# Fitting an antibody to a loop and a helix on a GIY-YIG protein

This site posed two chemical problems side by side. One part was a loop that mixed acidic and aromatic side chains with exposed backbone. The other was a helix where greasy residues surrounded an asparagine, whose amide needs hydrogen-bond partners if it is to be buried. The target was a GIY-YIG domain-containing protein from Sulfolobaceae, and the binder was an antibody Fv.

Target sequence: MKGYIIVFNCKKGEVIIKSKIFPIKEGYYVYVGSCGLYCDKRISRHFSKEKRKKHWHIDYLSELCEPLFAIVLPQQEKEIAKLLSEFDYVKGFGSTDDNENPSHLFRVSLISLLNLIRGISE

Starting design: VH: QVQLVQSGAEVKKPGASVKVSCKAFGYTITNSTIHWVRQAPGQGLEWVGWIYPNIGRTNYAQKFQGRVTMTRDTSISTAYMELSRLRSDDTAVYYCARGDATELNLDIWGQGTMVTVSS VL: DIQMTQSPSSVSASVGDRVTIACRASESVFFAVNWYQQRPGKAPQLLIYAASTLQSGVPSRFSGSGSGTDFTLTINSLQPEDFATYYCQQYFNGRYTFGGGTKLEIK

A model of the two together, with the target as the first chain:
Amino acid sequence: MKGYIIVFNCKKGEVIIKSKIFPIKEGYYVYVGSCGLYCDKRISRHFSKEKRKKHWHIDYLSELCEPLFAIVLPQQEKEIAKLLSEFDYVKGFGSTDDNENPSHLFRVSLISLLNLIRGISE
Amino acid sequence: QVQLVQSGAEVKKPGASVKVSCKAFGYTITNSTIHWVRQAPGQGLEWVGWIYPNIGRTNYAQKFQGRVTMTRDTSISTAYMELSRLRSDDTAVYYCARGDATELNLDIWGQGTMVTVSS
Amino acid sequence: DIQMTQSPSSVSASVGDRVTIACRASESVFFAVNWYQQRPGKAPQLLIYAASTLQSGVPSRFSGSGSGTDFTLTINSLQPEDFATYYCQQYFNGRYTFGGGTKLEIK
């Protein structure tokens, strides 16, 4: 199953999902996800301006964050999250099913992110 | 003022272990990595690994995998590096350094800790 | 591991000179190169990150350039405090490797 990343430009604030509060700093964030045969459909959902019922943690980011671009990678979701583990992260965001990584949402600089993902895409 | 202060010099025999401390002042240790870098006398810099103190996640250089353990005590803003089964070629100054959590550079360095391994 | 080869290993220069230090990666590291200065008996200090971005507080006579495999650090109009050893360092793919260093000596 292929992994993907979506890069966001976020404003400072809080994302509230059920009773959990996820603080967001101003800056660039990357979300790590996975997809099967329908990567393009799943990824395009997050770029749609159409108001949809929120299903995943990433769906709640639209309140503070503008999606910029996405990249499909040959690595699995957990492998990508591990490679991004040096970055500041939003604890518990998108990682309910991931016992190895504390988050799937990381705060980055664009140049440092591109440095890392270029290495893993080759 | 942001700074990292390391424990004092150590003299060890081959086969022993050493544990070096790195205490952070002027910032919250939990929000960035702490790297360890060593320098043998008259030699260049060699990366040992990093720890992310918030969750204790580590990443070690392959050369040190199995011999190095990095830990922390966030209640006293301190990171530790322990190197086991010491050999004479582990004689070096060991630096800790803060890793910027978005730019991934080493922006603040400790003063270094000399570890001497001799029979 | 990605190897970083610095050249020259040492250089002698006078105050006011322009000095260029080269660093070559064994494979492409994109822009993932930092530069550090180490004065005798002192810890290293960050000069440049992401190949060309000057760290806050570093004099503008320092500059970095390059991408891929070939990187340079340039010091314009050398000052007495610039006589030190300089290290490049790659952080591509989450692994950190330093160059062998370039010792800059007063002539």
């Amino acid at each position: 199953m292929k992994g993907y990343i979506i890069v966001f430009n976020c404003k400072k604030g809080e994302v509230i999902i059920k009773s959990k509060i996820f603080p967001i700093k101003e800056g660039y964030y990357v979300y790590v996800g996975s997809c099967g045969l329908y990567c393009d459909k799943r990824i395009s959902r997050h770029f749609s301006k159409e108001k949809r019922k929120k299903h995943w943690h990433i769906d709640y980011l639209s309140e503070l964050c503008e999606p910029l671009f996405a990249i499909v990678l040959p690595q699995q979701e957990k492998e990508i999250a591990k490679l991004l583990s040096e970055f500041d992260y939003v604890k518990g965001f998108g990682s309910t099913d991931d016992n190895e990584n504390p988050s799937h949402l990381f705060r980055v600089s664009l140049i440092s992110l591109l440095n890392l993902i270029r290495g893993i895409s080759e | 003022q942001v700074q990292l202060v390391q424990s004092g010099a150590e003299v060890k025999k081959p086969g022993a272990s050493v544990k070096v401390s790195c205490k952070a002042f002027g910032y919250t240790i939990t929000n960035s990595t702490i790297h360890w870098v060593r320098q043998a006398p008259g030699q260049g810099l060699e990366w040992v690994g990093w720890i992310y103190p918030n969750i204790g996640r580590t990443n070690y250089a392959q050369k040190f995998q199995g011999r190095v353990t990095m830990t922390r005590d966030t209640s006293i803003s301190t990171a530790y590096m322990e190197l086991s089964r010491l050999r004479s070629d582990d004689t070096a100054v060991y630096y800790c350094a803060r890793g910027d959590a978005t730019e991934l550079n080493l922006d603040i360095w400790g003063q270094g800790t000399m570890v001497t391994v001799s029979s | 591991d990605i190897q970083m080869t610095q050249s020259p290993s040492s250089v002698s220069a006078s105050v006011g000179d322009r000095v260029t230090i080269a660093c070559r990666a064994s494979e492409s590291v994109f822009f993932a190169v930092n530069w550090y200065q180490q004065r005798p008996g002192k810890a290293p200090q960050l000069l440049i990150y992401a190949a060309s971005t000057l760290q806050s507080g570093v004099p503008s006579r320092f500059s970095g350039s390059g991408s891929g495999t070939d990187f340079t650090l340039t010091i314009n109009s050398l000052q007495p405090e610039d006589f030190a050893t300089y290290y490049c360092q790659q952080y591509f793919n989450g692994r950190y490797t330093f160059g062998g260093g370039t010792k800059l000596e007063i002539k």

All structures and binding outcomes here came from computer prediction, and none was measured. Binder residues carry H: for the heavy chain or L: for the light chain, while target residues have no prefix. Numbering is sequential along each chain.

At the start, the heavy chain covered the loop from Ser85 to Tyr89 and reached across to Arg107, Val108 and Ser109. The light chain lay mainly along the helix, around Asn115.

## Light-chain tyrosine 91 to serine

Swapping tyrosine 91 to serine in CDR-L3 lowered predicted affinity. L:Tyr91 had hydrogen-bonded to Asn115, whereas L:Ser91 could not be placed reliably. Serine also has a hydroxyl, but probably held it too close to the backbone to span the gap. The starting sequence remained the working design.

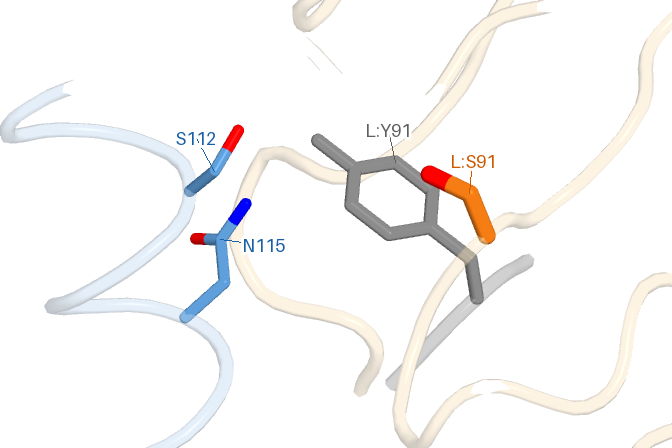
Light-chain tyrosine 91 to serine, with the old side chain in gray, the new one in orange, and target residues Ser112 and Asn115 in blue. Dashes in these pictures mark polar contacts in a single prediction; some don't hold up in repeat predictions, and the text doesn't count them.

## Heavy-chain threonine 102 to valine

With threonine 102 changed to valine in CDR-H3, the variant was predicted to bind more tightly, and it became the working design. H:Thr102 had rested against Arg107 and Val108. H:Val102 extended that packing to Ser109, losing its backbone hydrogen bond to that residue but keeping the one to Ser112. Elsewhere, L:Asn93 met Gly119 and L:Ala50 left Ile111.

Valine has nearly the shape of threonine, with a methyl replacing the hydroxyl, so this spot may have preferred a compact nonpolar group.

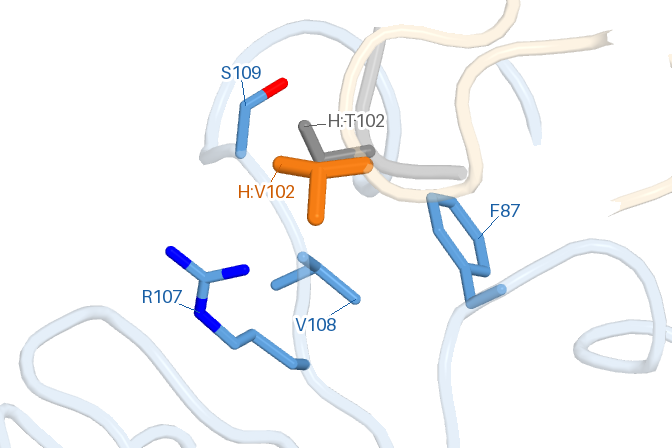
Heavy-chain threonine 102 to valine, beside Phe87, Arg107, Val108 and Ser109.

## Heavy-chain alanine 101 to arginine

Next door, alanine 101 to arginine was computed to be unfavorable and was dropped. H:Ala101 had touched Asp88 and shared a backbone-to-backbone hydrogen bond with it. H:Arg101 kept both and added a salt bridge to Asp88, packing against Phe87 and Tyr89, and hydrogen bonds to the backbone of Ser85, Glu86 and Phe87.

Although H:Val102 and L:Ala50 recovered contacts, H:Thr33, H:Tyr52 and H:Asn54 each lost one with the loop. The arginine may have crowded its neighbors, or cost more to strip of water than its new bonds repaid.

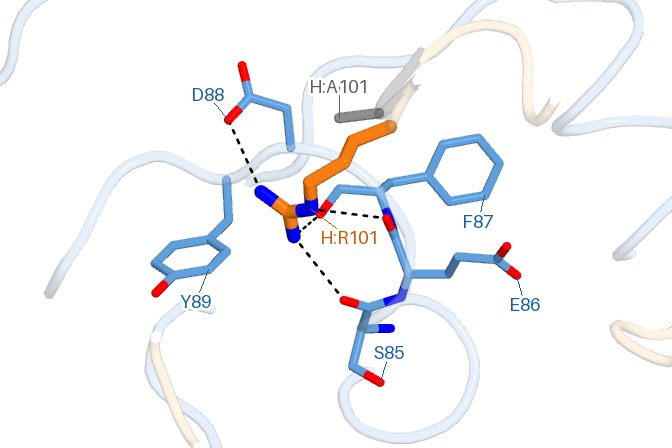
Heavy-chain alanine 101 to arginine, with the target loop from Ser85 to Tyr89.

## Heavy-chain tyrosine 52 to methionine

Tyrosine 52 to methionine in CDR-H2 left predicted affinity about the same. H:Tyr52 had lain against Ser85, Glu86 and Tyr89 and hydrogen-bonded to the Phe87 backbone, while H:Met52 touched only Ser85. H:Arg57 and H:Val102 also lost contacts. The thinner interface did not explain the even result, and tyrosine stayed.

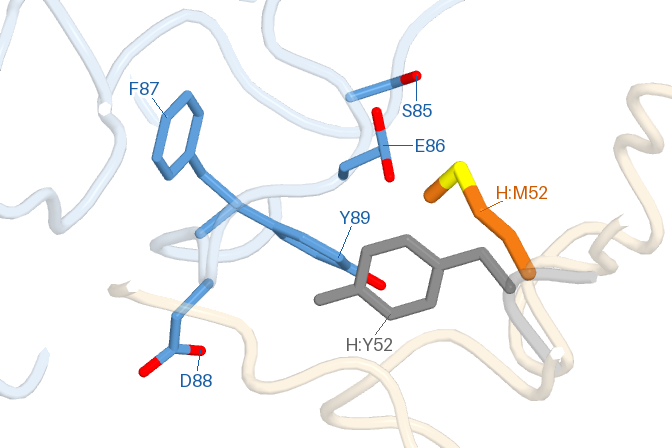
Heavy-chain tyrosine 52 to methionine, facing Ser85 through Tyr89.

## Light-chain phenylalanine 92 to tyrosine

Changing phenylalanine 92 to tyrosine in CDR-L3 was computed to be roughly neutral. Both rings sat against Asn115, Arg118 and Gly119, and L:Tyr92 added hydrogen bonds to Glu122 and the Gly119 backbone. Those bonds perhaps only replaced similar ones to water. The working design kept phenylalanine.

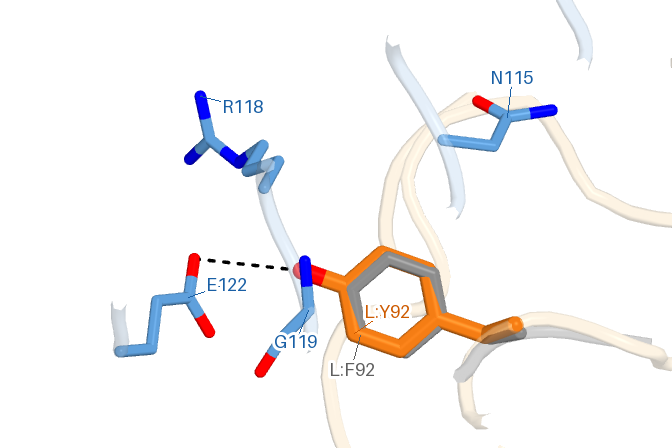
Light-chain phenylalanine 92 to tyrosine, near Asn115, Arg118, Gly119 and Glu122.

## Heavy-chain valine 102 to tyrosine

The valine 102 to tyrosine variant was predicted to bind more weakly. H:Tyr102 still covered Arg107, Val108 and Ser109 and gained a hydrogen bond to the Val108 backbone, but its own backbone no longer bonded to Ser112. The large ring probably fitted less comfortably than valine, which was retained.

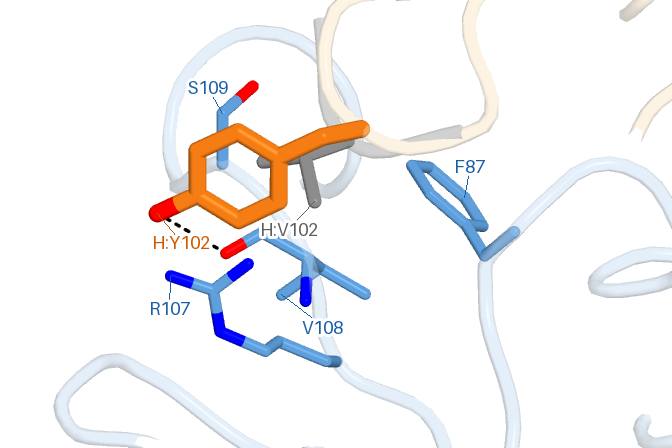
Heavy-chain valine 102 to tyrosine, with Phe87, Arg107, Val108 and Ser109.

## Heavy-chain alanine 101 to arginine with light-chain phenylalanine 92 to leucine

When alanine 101 to arginine was paired with phenylalanine 92 to leucine, predicted affinity was lower, and neither swap was kept. H:Arg101 again formed its salt bridge to Asp88, and the same heavy-chain neighbors lost contacts with the loop. L:Leu92 reached Asn115 and Arg118 but missed Gly119. Arginine had been unfavorable alone, so it was a plausible cause, while the effect of leucine could not be separated.

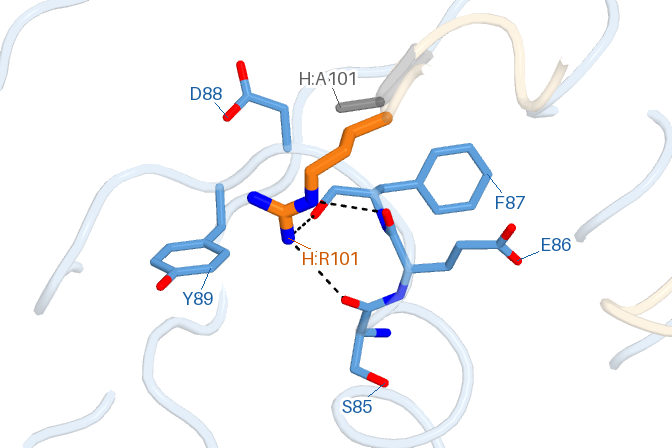
Heavy-chain alanine 101 to arginine in the paired variant, alongside Ser85 through Tyr89.

## Light-chain asparagine 93 to leucine

Asparagine 93 to leucine in CDR-L3 raised predicted affinity and joined the working design. L:Asn93 had touched only Gly119, whereas L:Leu93 also reached Leu116. Covering that nonpolar part of the helix with a hydrocarbon side chain apparently outweighed the loss of packing between H:Leu104 and Ser112 and between L:Phe92 and Arg118.

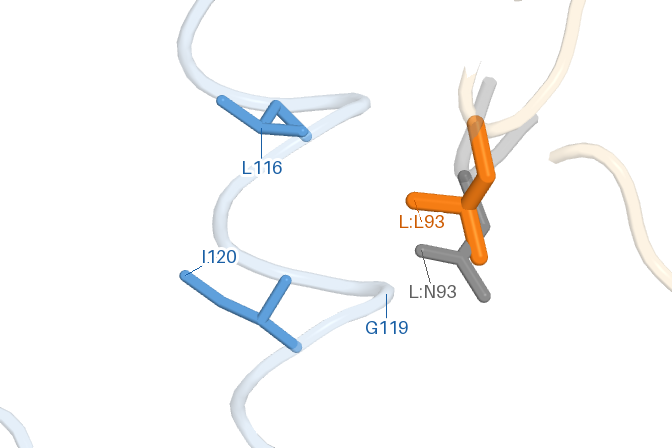
Light-chain asparagine 93 to leucine, next to Leu116, Gly119 and Ile120.

## Heavy-chain alanine 101 to arginine, with L:Leu93 in place

On this updated design, alanine 101 to arginine was predicted to bind far more weakly, so alanine stayed. H:Arg101 once more added the Asp88 salt bridge and bonds to the loop backbone. H:Tyr52 traded its bond to the Phe87 backbone for one to Tyr89, and L:Ser28 gained a backbone bond to Arg118. However, the backbones of H:Val102 and L:Phe31 lost their bonds to Ser112 and Asn115, respectively. Accommodating arginine seemed to disturb the seating of both chains.

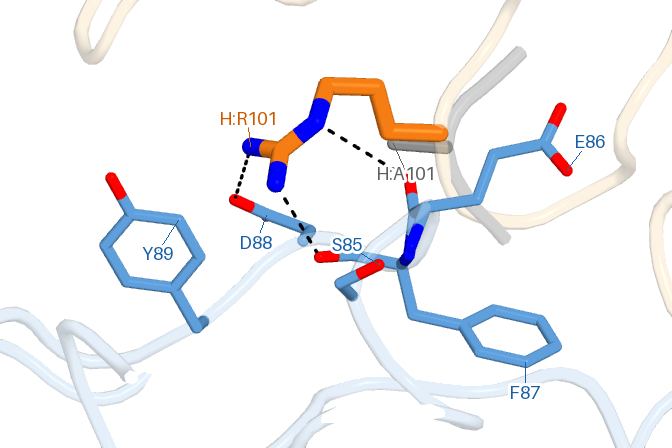
Heavy-chain alanine 101 to arginine, shown against Ser85, Glu86, Phe87, Asp88 and Tyr89.

## Heavy-chain alanine 101 to lysine

Swapping alanine 101 to lysine made little difference to predicted affinity, and the swap was not adopted. L:Ala50 regained Ile111, and H:Lys101 simply reproduced alanine's contacts with Asp88, without a salt bridge. Length and positive charge were therefore tolerable, suggesting that arginine's trouble lay in its broad guanidinium group and how it engaged the loop.

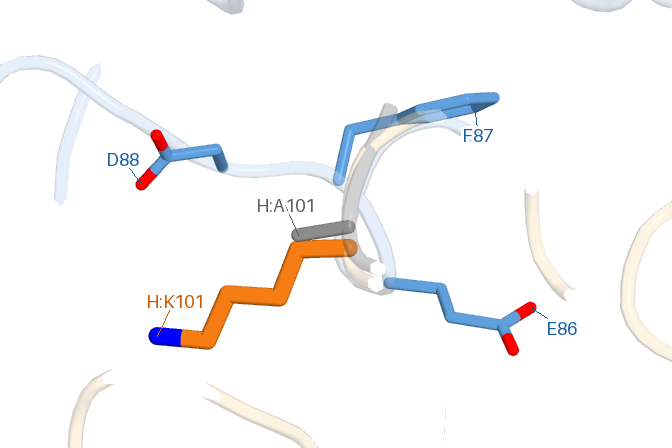
Heavy-chain alanine 101 to lysine, beside Glu86, Phe87 and Asp88.

## Light-chain phenylalanine 31 to valine

In CDR-L1, phenylalanine 31 to valine was computed to be favorable and was carried forward. Like L:Phe31, L:Val31 leaned on Ile111 and bonded to Asn115 through its backbone. The gains were nearby: L:Tyr91 and the backbone of L:Ala32 made hydrogen bonds to Asn115 that the previous working design lacked, and L:Ala50 touched Ile111. A smaller side chain may have let the light chain settle closer to the helix.

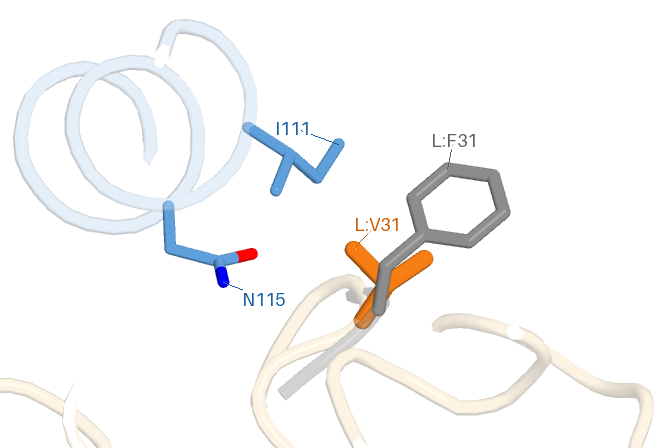
Light-chain phenylalanine 31 to valine, with Ile111 and Asn115.

## Light-chain valine 31 to proline

After valine 31 was changed to proline, predicted affinity was essentially level. L:Pro31 only grazed Ile111 and lost the backbone bond to Asn115, and the neighboring contacts gained with valine disappeared. New heavy-chain contacts, from H:Arg57 to Lys82 and from the H:Val102 backbone to Ser109, may have compensated. Valine remained.

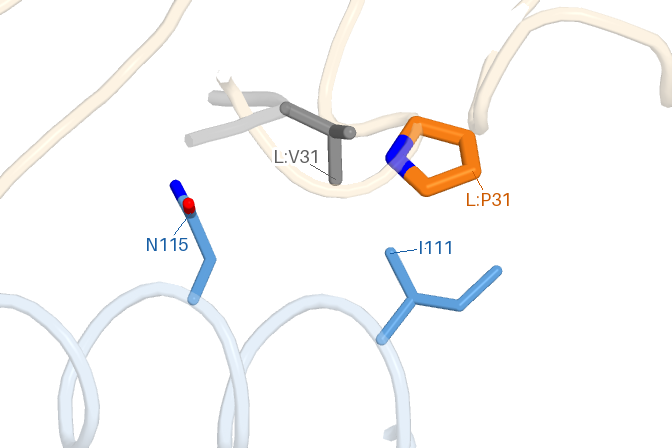
Light-chain valine 31 to proline, near Ile111 and Asn115.

## Heavy-chain asparagine 54 to serine with light-chain valine 29 to leucine

The variant combining asparagine 54 to serine in CDR-H2 with valine 29 to leucine in CDR-L1 was predicted to bind more tightly, and both swaps were kept. H:Ser54 hydrogen-bonded to Tyr89, as asparagine had. L:Val29 had brushed Asn115, while L:Leu29 had no consistent contact with the target, and L:Val31 and L:Ala50 both came away from Ile111. These contacts did not explain the gain, and neither swap could be credited alone.

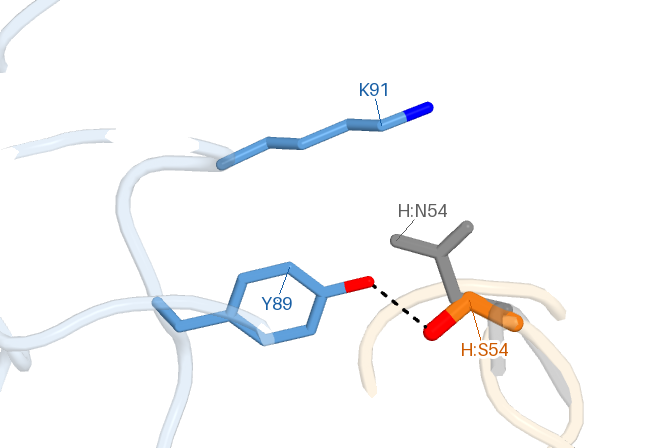
Heavy-chain asparagine 54 to serine, with Tyr89 and Lys91.

## Heavy-chain isoleucine 55 to valine

Isoleucine 55 to valine in CDR-H2 scarcely moved predicted affinity. H:Val55 preserved isoleucine's contact with Pro102 and also touched Tyr89, so either branched side chain seemed adequate. The working design kept isoleucine.

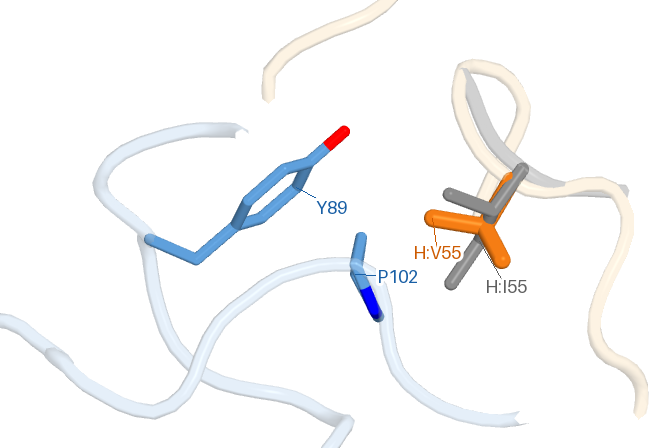
Heavy-chain isoleucine 55 to valine, beside Tyr89 and Pro102.

## The resulting design and what the target favored

The best design carried H:Ser54, H:Val102, L:Leu29, L:Val31 and L:Leu93. Its predicted affinity was far higher than that of the start, and its interface was modelled with confidence.

Final design: VH: QVQLVQSGAEVKKPGASVKVSCKAFGYTITNSTIHWVRQAPGQGLEWVGWIYPSIGRTNYAQKFQGRVTMTRDTSISTAYMELSRLRSDDTAVYYCARGDAVELNLDIWGQGTMVTVSS VL: DIQMTQSPSSVSASVGDRVTIACRASESLFVAVNWYQQRPGKAPQLLIYAASTLQSGVPSRFSGSGSGTDFTLTINSLQPEDFATYYCQQYFLGRYTFGGGTKLEIK

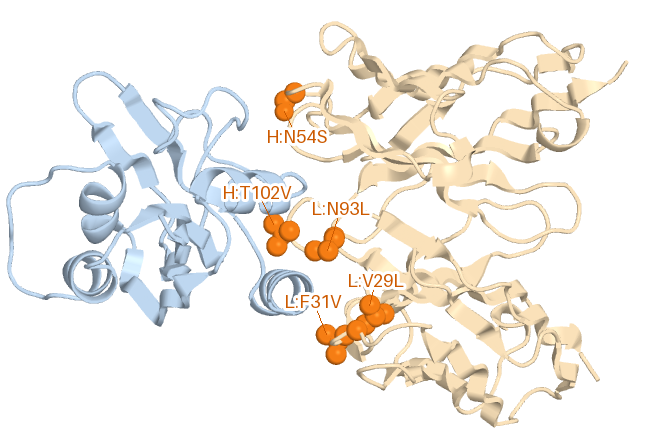
The final complex, with the target in pale blue, the binder in pale orange, and side chains that differ from the start as orange spheres.

Along the acidic loop, the predictions favored a design with H:Thr33, H:Trp50, H:Tyr52, H:Leu104 and L:Tyr96 gathered around Glu86. H:Ser54 bonded to Tyr89 and H:Arg57 to Ser85, Glu100 and Asn101, though many of these binder positions were never varied. Asp88 was held through the backbone of H:Ala101, where a small side chain sufficed. Compact, branched nonpolar residues suited H:Val102, against Arg107 to Ser109, and H:Ile55, against Pro102.

On the helix, the predictions favored hydrogen bonds to Asn115 from L:Tyr91 and the CDR-L1 backbone, with the modest L:Val31 beside the aromatic L:Phe30. They also preferred nonpolar L:Leu93 to asparagine, although its Leu116 contact was not evident in the final model.

The choices to avoid were arginine at heavy-chain position 101, tyrosine at heavy-chain position 102 and serine at light-chain position 91. Extra bonds from a single side chain were a poor guide to predicted affinity, especially when its neighbors lost contacts in return.